The binder covers a largely hydrophobic surface on a nucleotidyltransferase substrate binding protein of the HI0074 family, from Bacillota. Helices form most of this surface, with leucine, isoleucine and phenylalanine side chains alongside a few charged ones. The binder is a helical minibinder of 84 residues. All structures and binding outcomes here are computed predictions, with no assay behind them.

Target sequence: MKKLDNFSNCLTVLKNADFKMADNNEIYRTGVIGQFNLTFELAWKALQEVMKQHGVTDAQTGSPREILQLGYKLGFI

Starting binder sequence: SLRKTAKKIKKQYEKNGGPQSDIDSIDKVLEIIDNNDSPSDILNDLIDLILSLVSQGTPEGVIMAIITLTLANPLFIYGDDDDQ

Here is the predicted structure of the unmutated complex.
């Protein structure tokens, strides 16, 4: 079992979520947000695994959180 | 806005001479945003793109999938405020 498989499985679960219900149900929307946070953590673990497999040990590319913070600082959000 | 953020990321990749596959992926994000009027439809299509990127099994694909997943974050999509 690899981190990429976990990430893909979590994405598939998220794909099956009822995003139309999330548009107008705040409790359901909170659940969707929670599932995204879990998927995001798995995405980071998958990135670390793939980077190690390609010999990249320097985290200069940054975490997904750092990419988001950069977008915020640049006024994207 | 999501579109503005994606355009800025695309400009950064073009300026730095990034791989064409990354630029193409950002173009697909912009197309999904332009073709859909609702957050739910945008989320569905973005998740499909993310799955396609992950299936490549490359560092480049996973990095782009994470960038796209960050853009698809429901906190951005369901928040209507550009200045949060």
């Amino acid at each position: 079992m690899k981190k990429l498989d976990n990430f893909s499985n979590c994405l598939t679960v998220l794909k099956n979520a009822d995003f139309k219900m999330a548009d107008n149900n705040e409790i359901y929307r909170t659940g969707v947000i929670g599932q995204f946070n879990l998927t995001f953590e798995l995405a980071w673990k998958a990135l670390q695994e793939v980077m190690k497999q390609h010999g990249v040990t320097d985290a200069q590319t940054g975490s997904p959180r750092e990419i988001l913070q950069l977008g915020y600082k640049l006024g994207f959000i | 806005s999501l579109r503005k953020t994606a355009k800025k990321i695309k400009k950064q990749y073009e300026k730095n001479g990034g791989p064409q596959s990354d630029i193409d992926s950002i173009d697909k994000v912009l197309e999904i945003i332009d073709n859909n009027d609702s957050p739910s439809d945008i989320l569905n299509d973005l998740i499909d793109l993310i799955l396609s990127l992950v299936s490549q099994g490359t560092p480049e694909g996973v990095i782009m999938a994470i960038i796209t997943l960050t853009l698809a974050n429901p906190l951005f999509i369901y928040g209507d405020d550009d200045d949060q």

Each candidate is built on, and compared with, the template, meaning the best design so far. Substitutions are always in the binder.

## Candidate 1

Ile66Val, in helix 4, is predicted to be tolerated. Valine is shorter by a methyl group but still meets target Ala43 and Leu47, which suggests that either branched side chain can serve here. With no clear gain, the starting design remains the template.

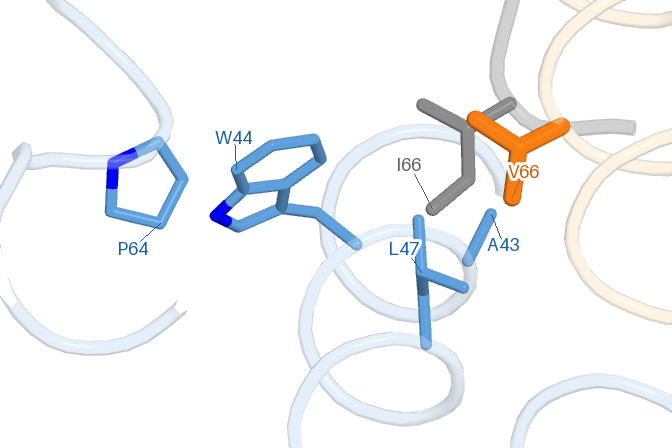
Ile66Val near target Ala43, Trp44 and Leu47, with the old side chain gray, the new one orange and target residues blue. Dashes in these pictures mark polar contacts in a single prediction; a bond that most other predictions lack is treated as absent in the text.

## Candidate 2

Thr5Val/Lys8His/Leu43Tyr is predicted to weaken binding. The first two positions, in helix 1, have no steady contact with the target, whereas Leu43 in helix 3 lies against target Phe19 and Phe36. A larger, more polar tyrosine might fit poorly there, but the complex cannot be modelled reliably and the cause stays open.

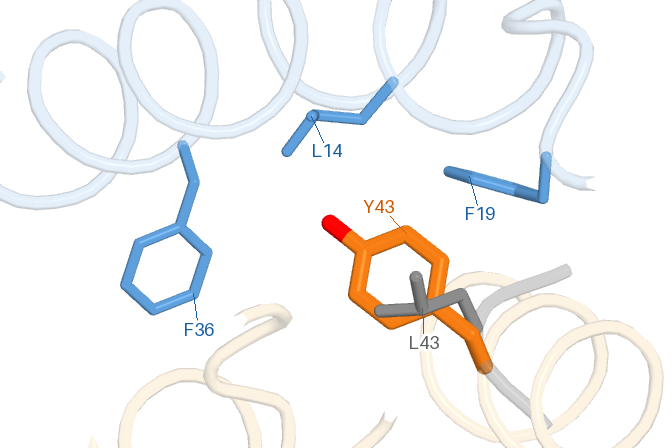
Leu43Tyr with target Leu14, Phe19 and Phe36.

## Candidate 3

With Asn73Lys, in helix 4, predicted binding is much stronger. Asparagine only grazes target Phe36, while lysine rests against it, probably because its long hydrocarbon stem can cover part of the ring. Binder Phe76 also gains contact with target Leu14 and Phe19, although binder Ser40 loses its hydrogen bond to target Asp23. This becomes the template.

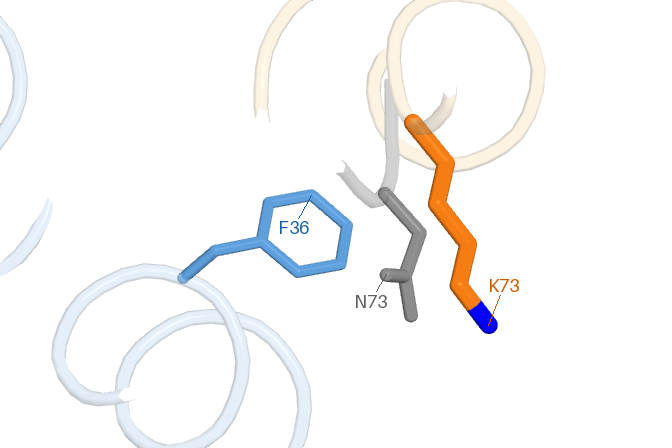
Asn73Lys beside target Phe36.

## Candidate 4

Ile50Leu/Val54Trp/Ile77Trp is predicted to be severely damaging. In the template, Ile50 and Val54 of helix 3 cover target Leu11, Leu4 and Phe7, and binder Ile77 in helix 4 touches target Ile33. Two tryptophans may be too bulky for these sites, but the model finds no trustworthy placement for the binder in which to check this.

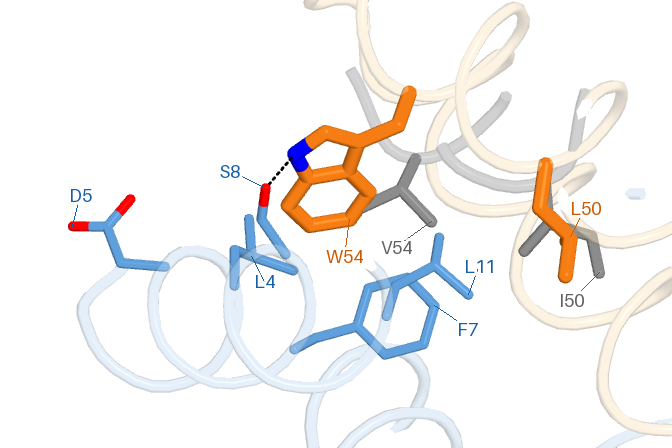
Val54Trp and Ile50Leu near target Leu4, Phe7 and Leu11.

## Candidate 5

Ile47Leu/Ile66Val is predicted to bind worse. In helix 3, Leu47 keeps target Leu14, Lys15 and Phe19 but loses Leu11. Val66 keeps target Ala43 and loses Trp44 and Leu47, so hydrophobic coverage thins on both helices. Ile66Val was tolerated alone, but on an earlier template, so the loss cannot be assigned to position 47.

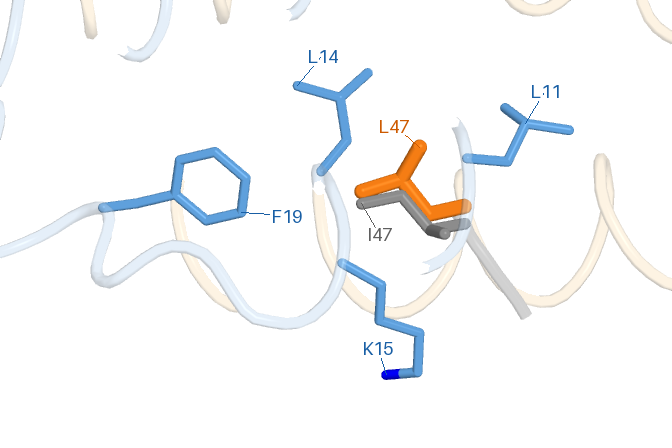
Ile47Leu with target Leu11, Leu14, Lys15 and Phe19.

## Candidate 6

Predicted binding is sharply reduced by Leu51Ile/Glu60Lys/Phe76Tyr. Ile51 in helix 3 trades target Ser8 for Lys15, and Lys60 in helix 4 still touches target Phe76. Further along that helix, binder Tyr76 shifts from target Leu14 and Phe36 toward Ala22, Val32 and Ile33, losing the backbone hydrogen bond to Arg29. Its hydroxyl may suit the original nonpolar site poorly, though this substitution is not tested alone.

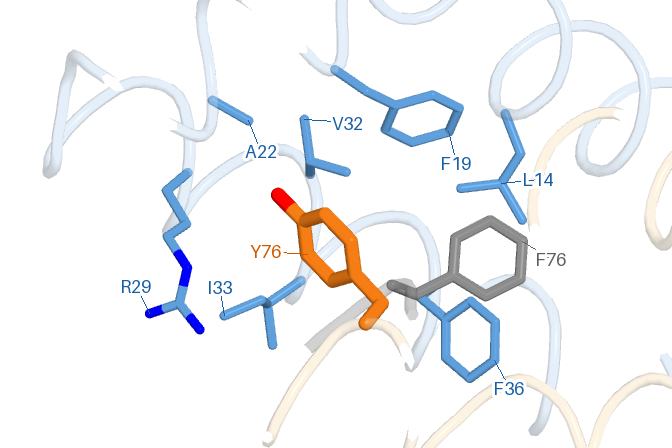
Phe76Tyr among target Leu14, Phe19, Arg29, Val32, Ile33 and Phe36.

## Candidate 7

Asp22Ser/Leu51Lys/Ile63Leu is predicted to be advantageous. In helix 4, Leu63 retains target Leu47 and Ile77 and also reaches Gly71 and Phe76. Lys51 stays against target Leu11 and forms a hydrogen bond to Thr12, making use of both its nonpolar stem and its polar tip. Position 22, in helix 2, remains on the fringe. The separate contributions are unknown, and all three enter the template.

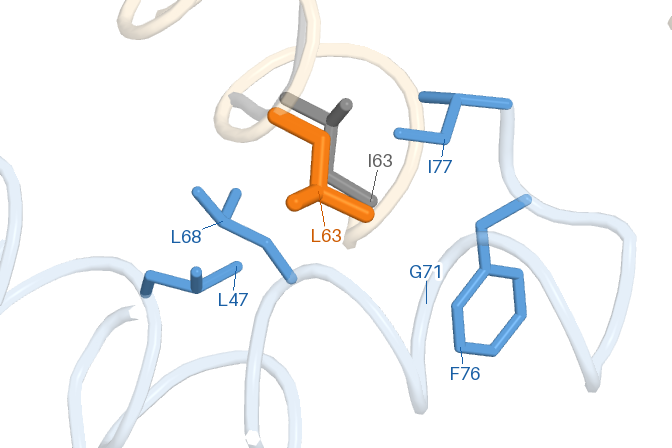
Ile63Leu with target Leu47, Gly71, Phe76 and Ile77.

## Candidate 8

For Thr58Arg/Phe76Leu, predicted binding is much weaker. Position 58, in the loop before helix 4, only skims target Val50 and His54 with either side chain. Binder Leu76 keeps target Phe19 and Phe36 and adds Val32 and Ile33, but loses Leu14 and the backbone hydrogen bond to Arg29. The smaller side chain may not fill the space the ring occupied.

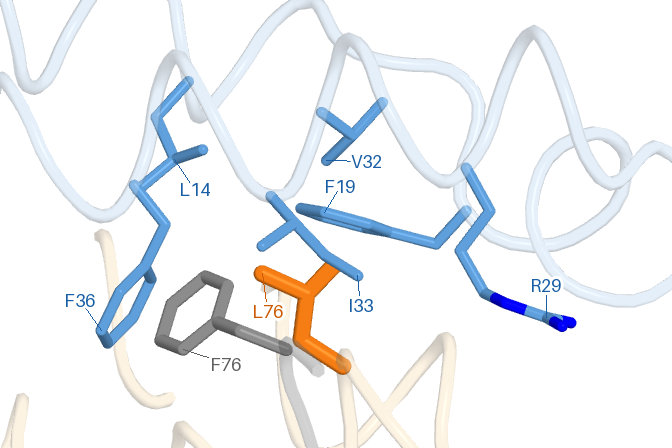
Phe76Leu with target Leu14, Phe19, Arg29 and Phe36.

## Candidate 9

Leu63Val/Leu75Lys/Ile77Val, all in helix 4, is predicted to weaken binding greatly. Val63 no longer reaches target Gly71 or Phe76, and binder Pro19 and Met64 lose target Ile77. Lys75 gives up a marginal contact with target Arg29, whose positive charge it shares, while binder Val77 keeps target Ile33 and adds Phe36. Thinner coverage of the target's C-terminal end is a plausible cause.

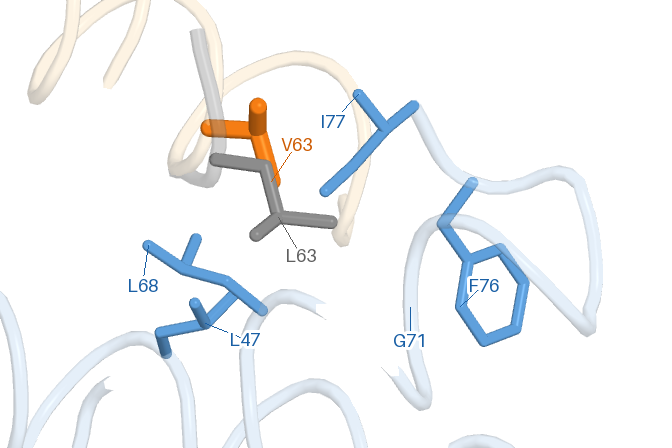
Leu63Val with target Leu47, Gly71, Phe76 and Ile77.

## Candidate 10

Ile50Ala is predicted to bind far worse. Alanine still touches target Leu11, but offers only a methyl group. Binder Val54 and Leu69 now meet Leu11 too, while binder Glu60 and Leu63 lose target Phe76 on the far side of the site. Isoleucine probably supplies bulk that keeps the whole interface seated.

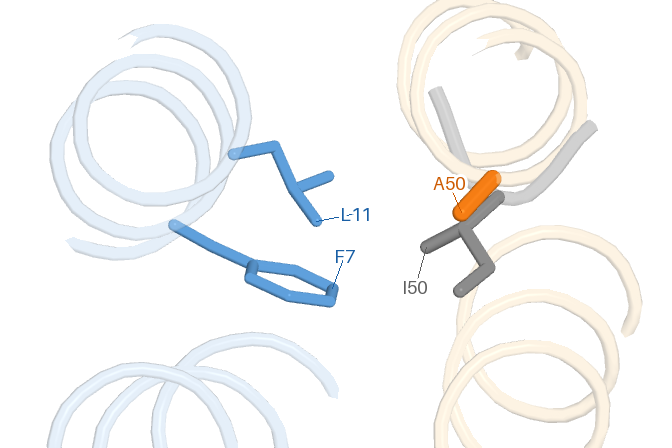
Ile50Ala beside target Phe7 and Leu11.

## Candidate 11

With Pro59Lys/Met64Ala, predicted binding is greatly reduced. Pro59, at the start of helix 4, nestles among target Val50, Met51, His54 and Phe76, whereas lysine merely brushes Val50. Ala64 loses the contact methionine makes with target Ile77. Both substitutions remove nonpolar contact, and replacing proline may also loosen the start of the helix.

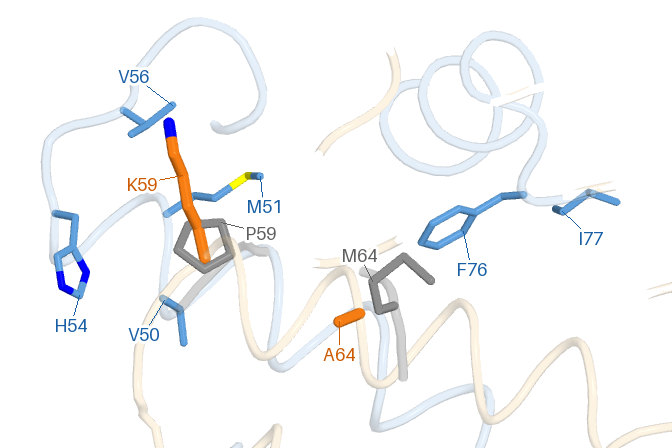
Pro59Lys and Met64Ala with target Val50, Met51, His54, Phe76 and Ile77.

## Candidate 12

Phe76Leu by itself is predicted to be damaging. As in candidate 8, leucine gains target Val32 and Ile33 but loses Leu14 and the backbone hydrogen bond to Arg29. This isolates a cost to replacing the ring, apparently one that hydrophobicity alone cannot offset. The steeper drop in candidate 8 suggests that Thr58Arg adds a penalty, which its slight contacts do not explain.

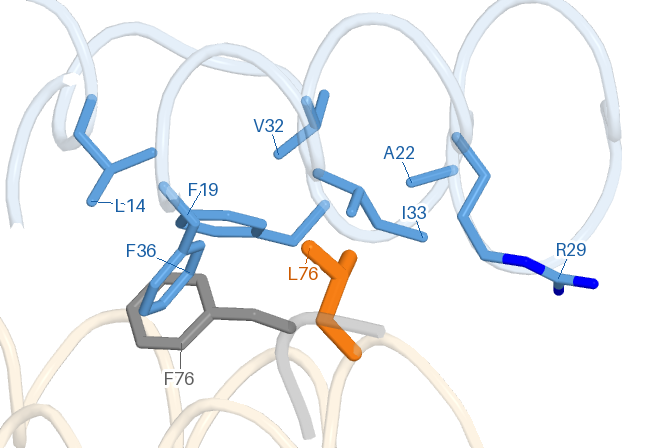
Phe76Leu among target Leu14, Phe19, Val32, Ile33 and Phe36.

## Candidate 13

Leu69Phe/Phe76Val is predicted to bind much worse. In the middle of helix 4, Phe69 keeps target Phe36 and Phe40 and adds Leu11, Leu14 and Thr39, but leaves Phe7. Binder Val76 loses target Leu14, Phe19 and the backbone hydrogen bond to Arg29. A ring at position 69 does not appear to compensate for removing the one at 76.

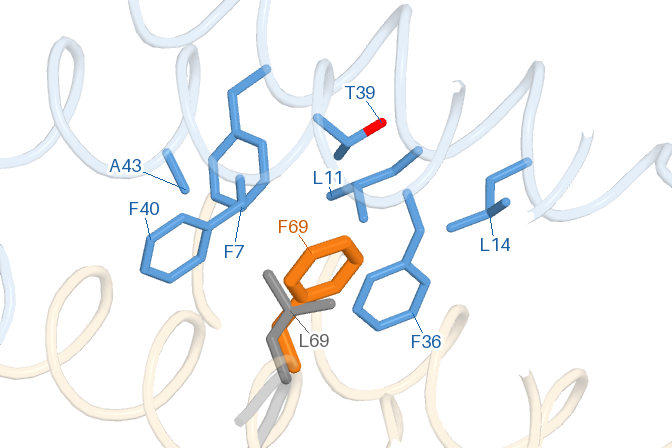
Leu69Phe with target Phe7, Leu11, Leu14, Phe36, Thr39 and Phe40.

## Candidate 14

Predicted binding is far weaker with Leu43Asp/Leu63Met/Lys73Gln. Met63 extends to target Met51 and Leu68, and Gln73 adds target Phe40 to Phe36, so contact at these positions actually broadens. Asp43, however, puts a negative charge against target Phe19, and binder Phe76 loses target Leu14. Shielding a carboxylate from water is costly, which makes Asp43 a likely but unconfirmed cause.

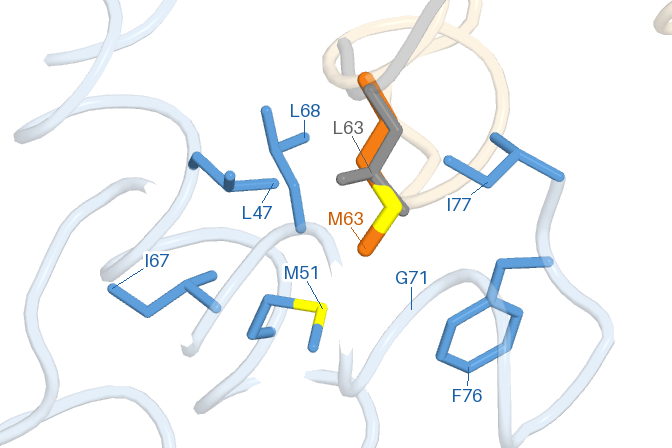
Leu63Met with target Leu47, Met51, Leu68, Phe76 and Ile77.

## Candidate 15

Tyr13Leu/Thr70Gly is predicted to strengthen binding. In helix 1, Leu13 keeps target Ile77 and adds Tyr72. Nearby, binder Asn16 gains target Tyr72 and binder Pro19 gains target Phe76, although some contacts elsewhere lapse, including that of Leu63 with target Gly71. Position 70, in helix 4, only grazes target Phe40 before and after. Leucine may let helix 1 settle closer, but neither substitution is isolated. Both pass into the template.

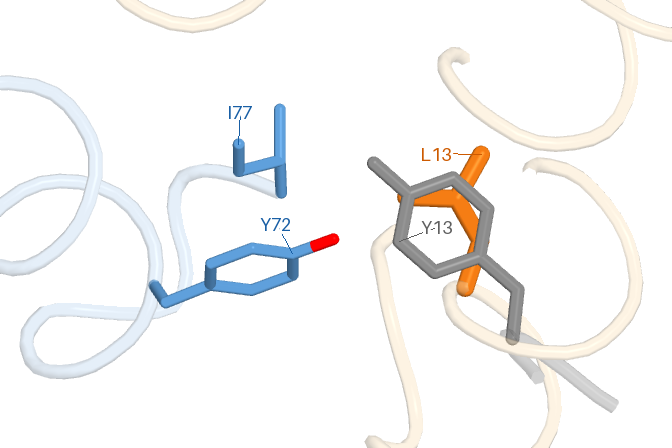
Tyr13Leu beside target Tyr72 and Ile77.

## Candidate 16

Ser40Ile/Ile50Asn/Gly57Asn is predicted to be highly damaging. Ile40 in helix 3 makes firmer contact with target Phe19 and Lys20, and Asn57, in the loop after that helix, reaches target Leu4. Asn50 sets a polar amide against target Leu11, and binder Phe76 loses its backbone hydrogen bond to target Arg29. As with Ile50Ala, less hydrophobic bulk at position 50 may be responsible.

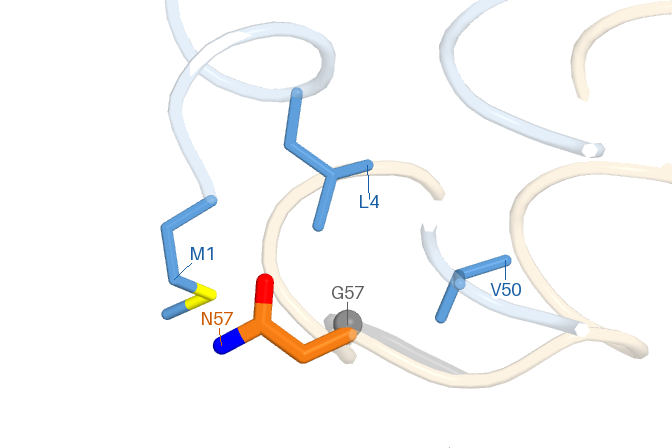
Gly57Asn near target Met1, Leu4 and Val50.

## Candidate 17

Val54Tyr/Gly57Asn is predicted to reduce binding greatly. Tyr54 keeps target Phe7 and spreads to Leu4, Ala43 and Ala46, while position 57 stays peripheral. The backbone hydrogen bond to target Arg29 passes from binder Phe76 to binder Ile77. The added contacts do not explain the loss. The ring may be too large, or the loop may need glycine's flexibility.

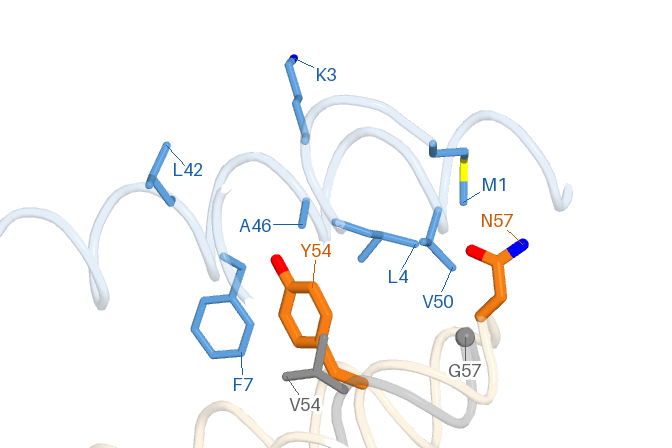
Val54Tyr and Gly57Asn near target Leu4, Phe7, Ala46 and Val50.

## What the predictions favor

The best design is candidate 15, which carries Tyr13Leu/Asp22Ser/Leu51Lys/Ile63Leu/Thr70Gly/Asn73Lys. Its interface is modelled with confidence, and it is predicted to bind far better than the starting design.

Final binder sequence: SLRKTAKKIKKQLEKNGGPQSSIDSIDKVLEIIDNNDSPSDILNDLIDLIKSLVSQGTPEGVLMAIITLGLAKPLFIYGDDDDQ

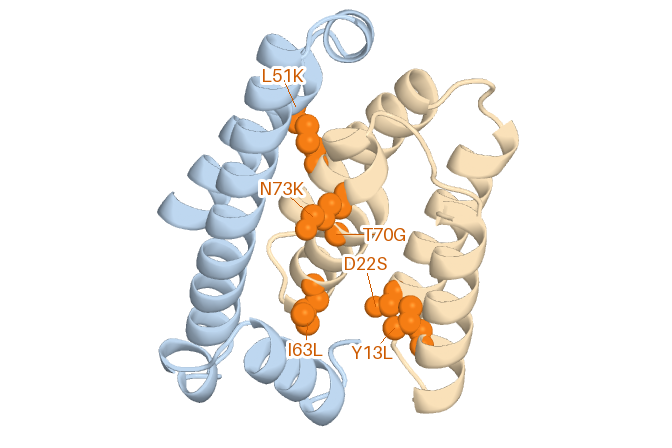
The final complex, with the target pale blue, the binder pale orange and side chains that differ from the start as orange spheres.

The predictions favor closely fitted hydrophobic side chains on binder helices 3 and 4. Single substitutions give the firmest evidence: isoleucine over alanine at 50 against target Leu11, phenylalanine over leucine at 76 against target Leu14, Phe19 and Phe36, and lysine over asparagine at 73 along target Phe36. Position 66 accepts valine as well as isoleucine, at least in the starting design.

Combined substitutions give more tentative support to binder Leu43 and Ile47 at target Phe19, compact Val54 and Leu69 at target Phe7, and Lys51 bonded to target Thr12. At the other side of the site, they favor binder Pro59 against target Val50 and His54, with binder Leu13, Leu63 and Met64 around target Ile77.

The changes to avoid are shrinking these hydrophobic anchors, making positions 43 or 50 polar, and placing a large ring at 54. Every candidate that replaces binder Phe76 or Gly57 is also predicted to bind worse. Reaching more target residues is no guarantee of stronger predicted binding, and the shape and polarity of each side chain appear to matter more.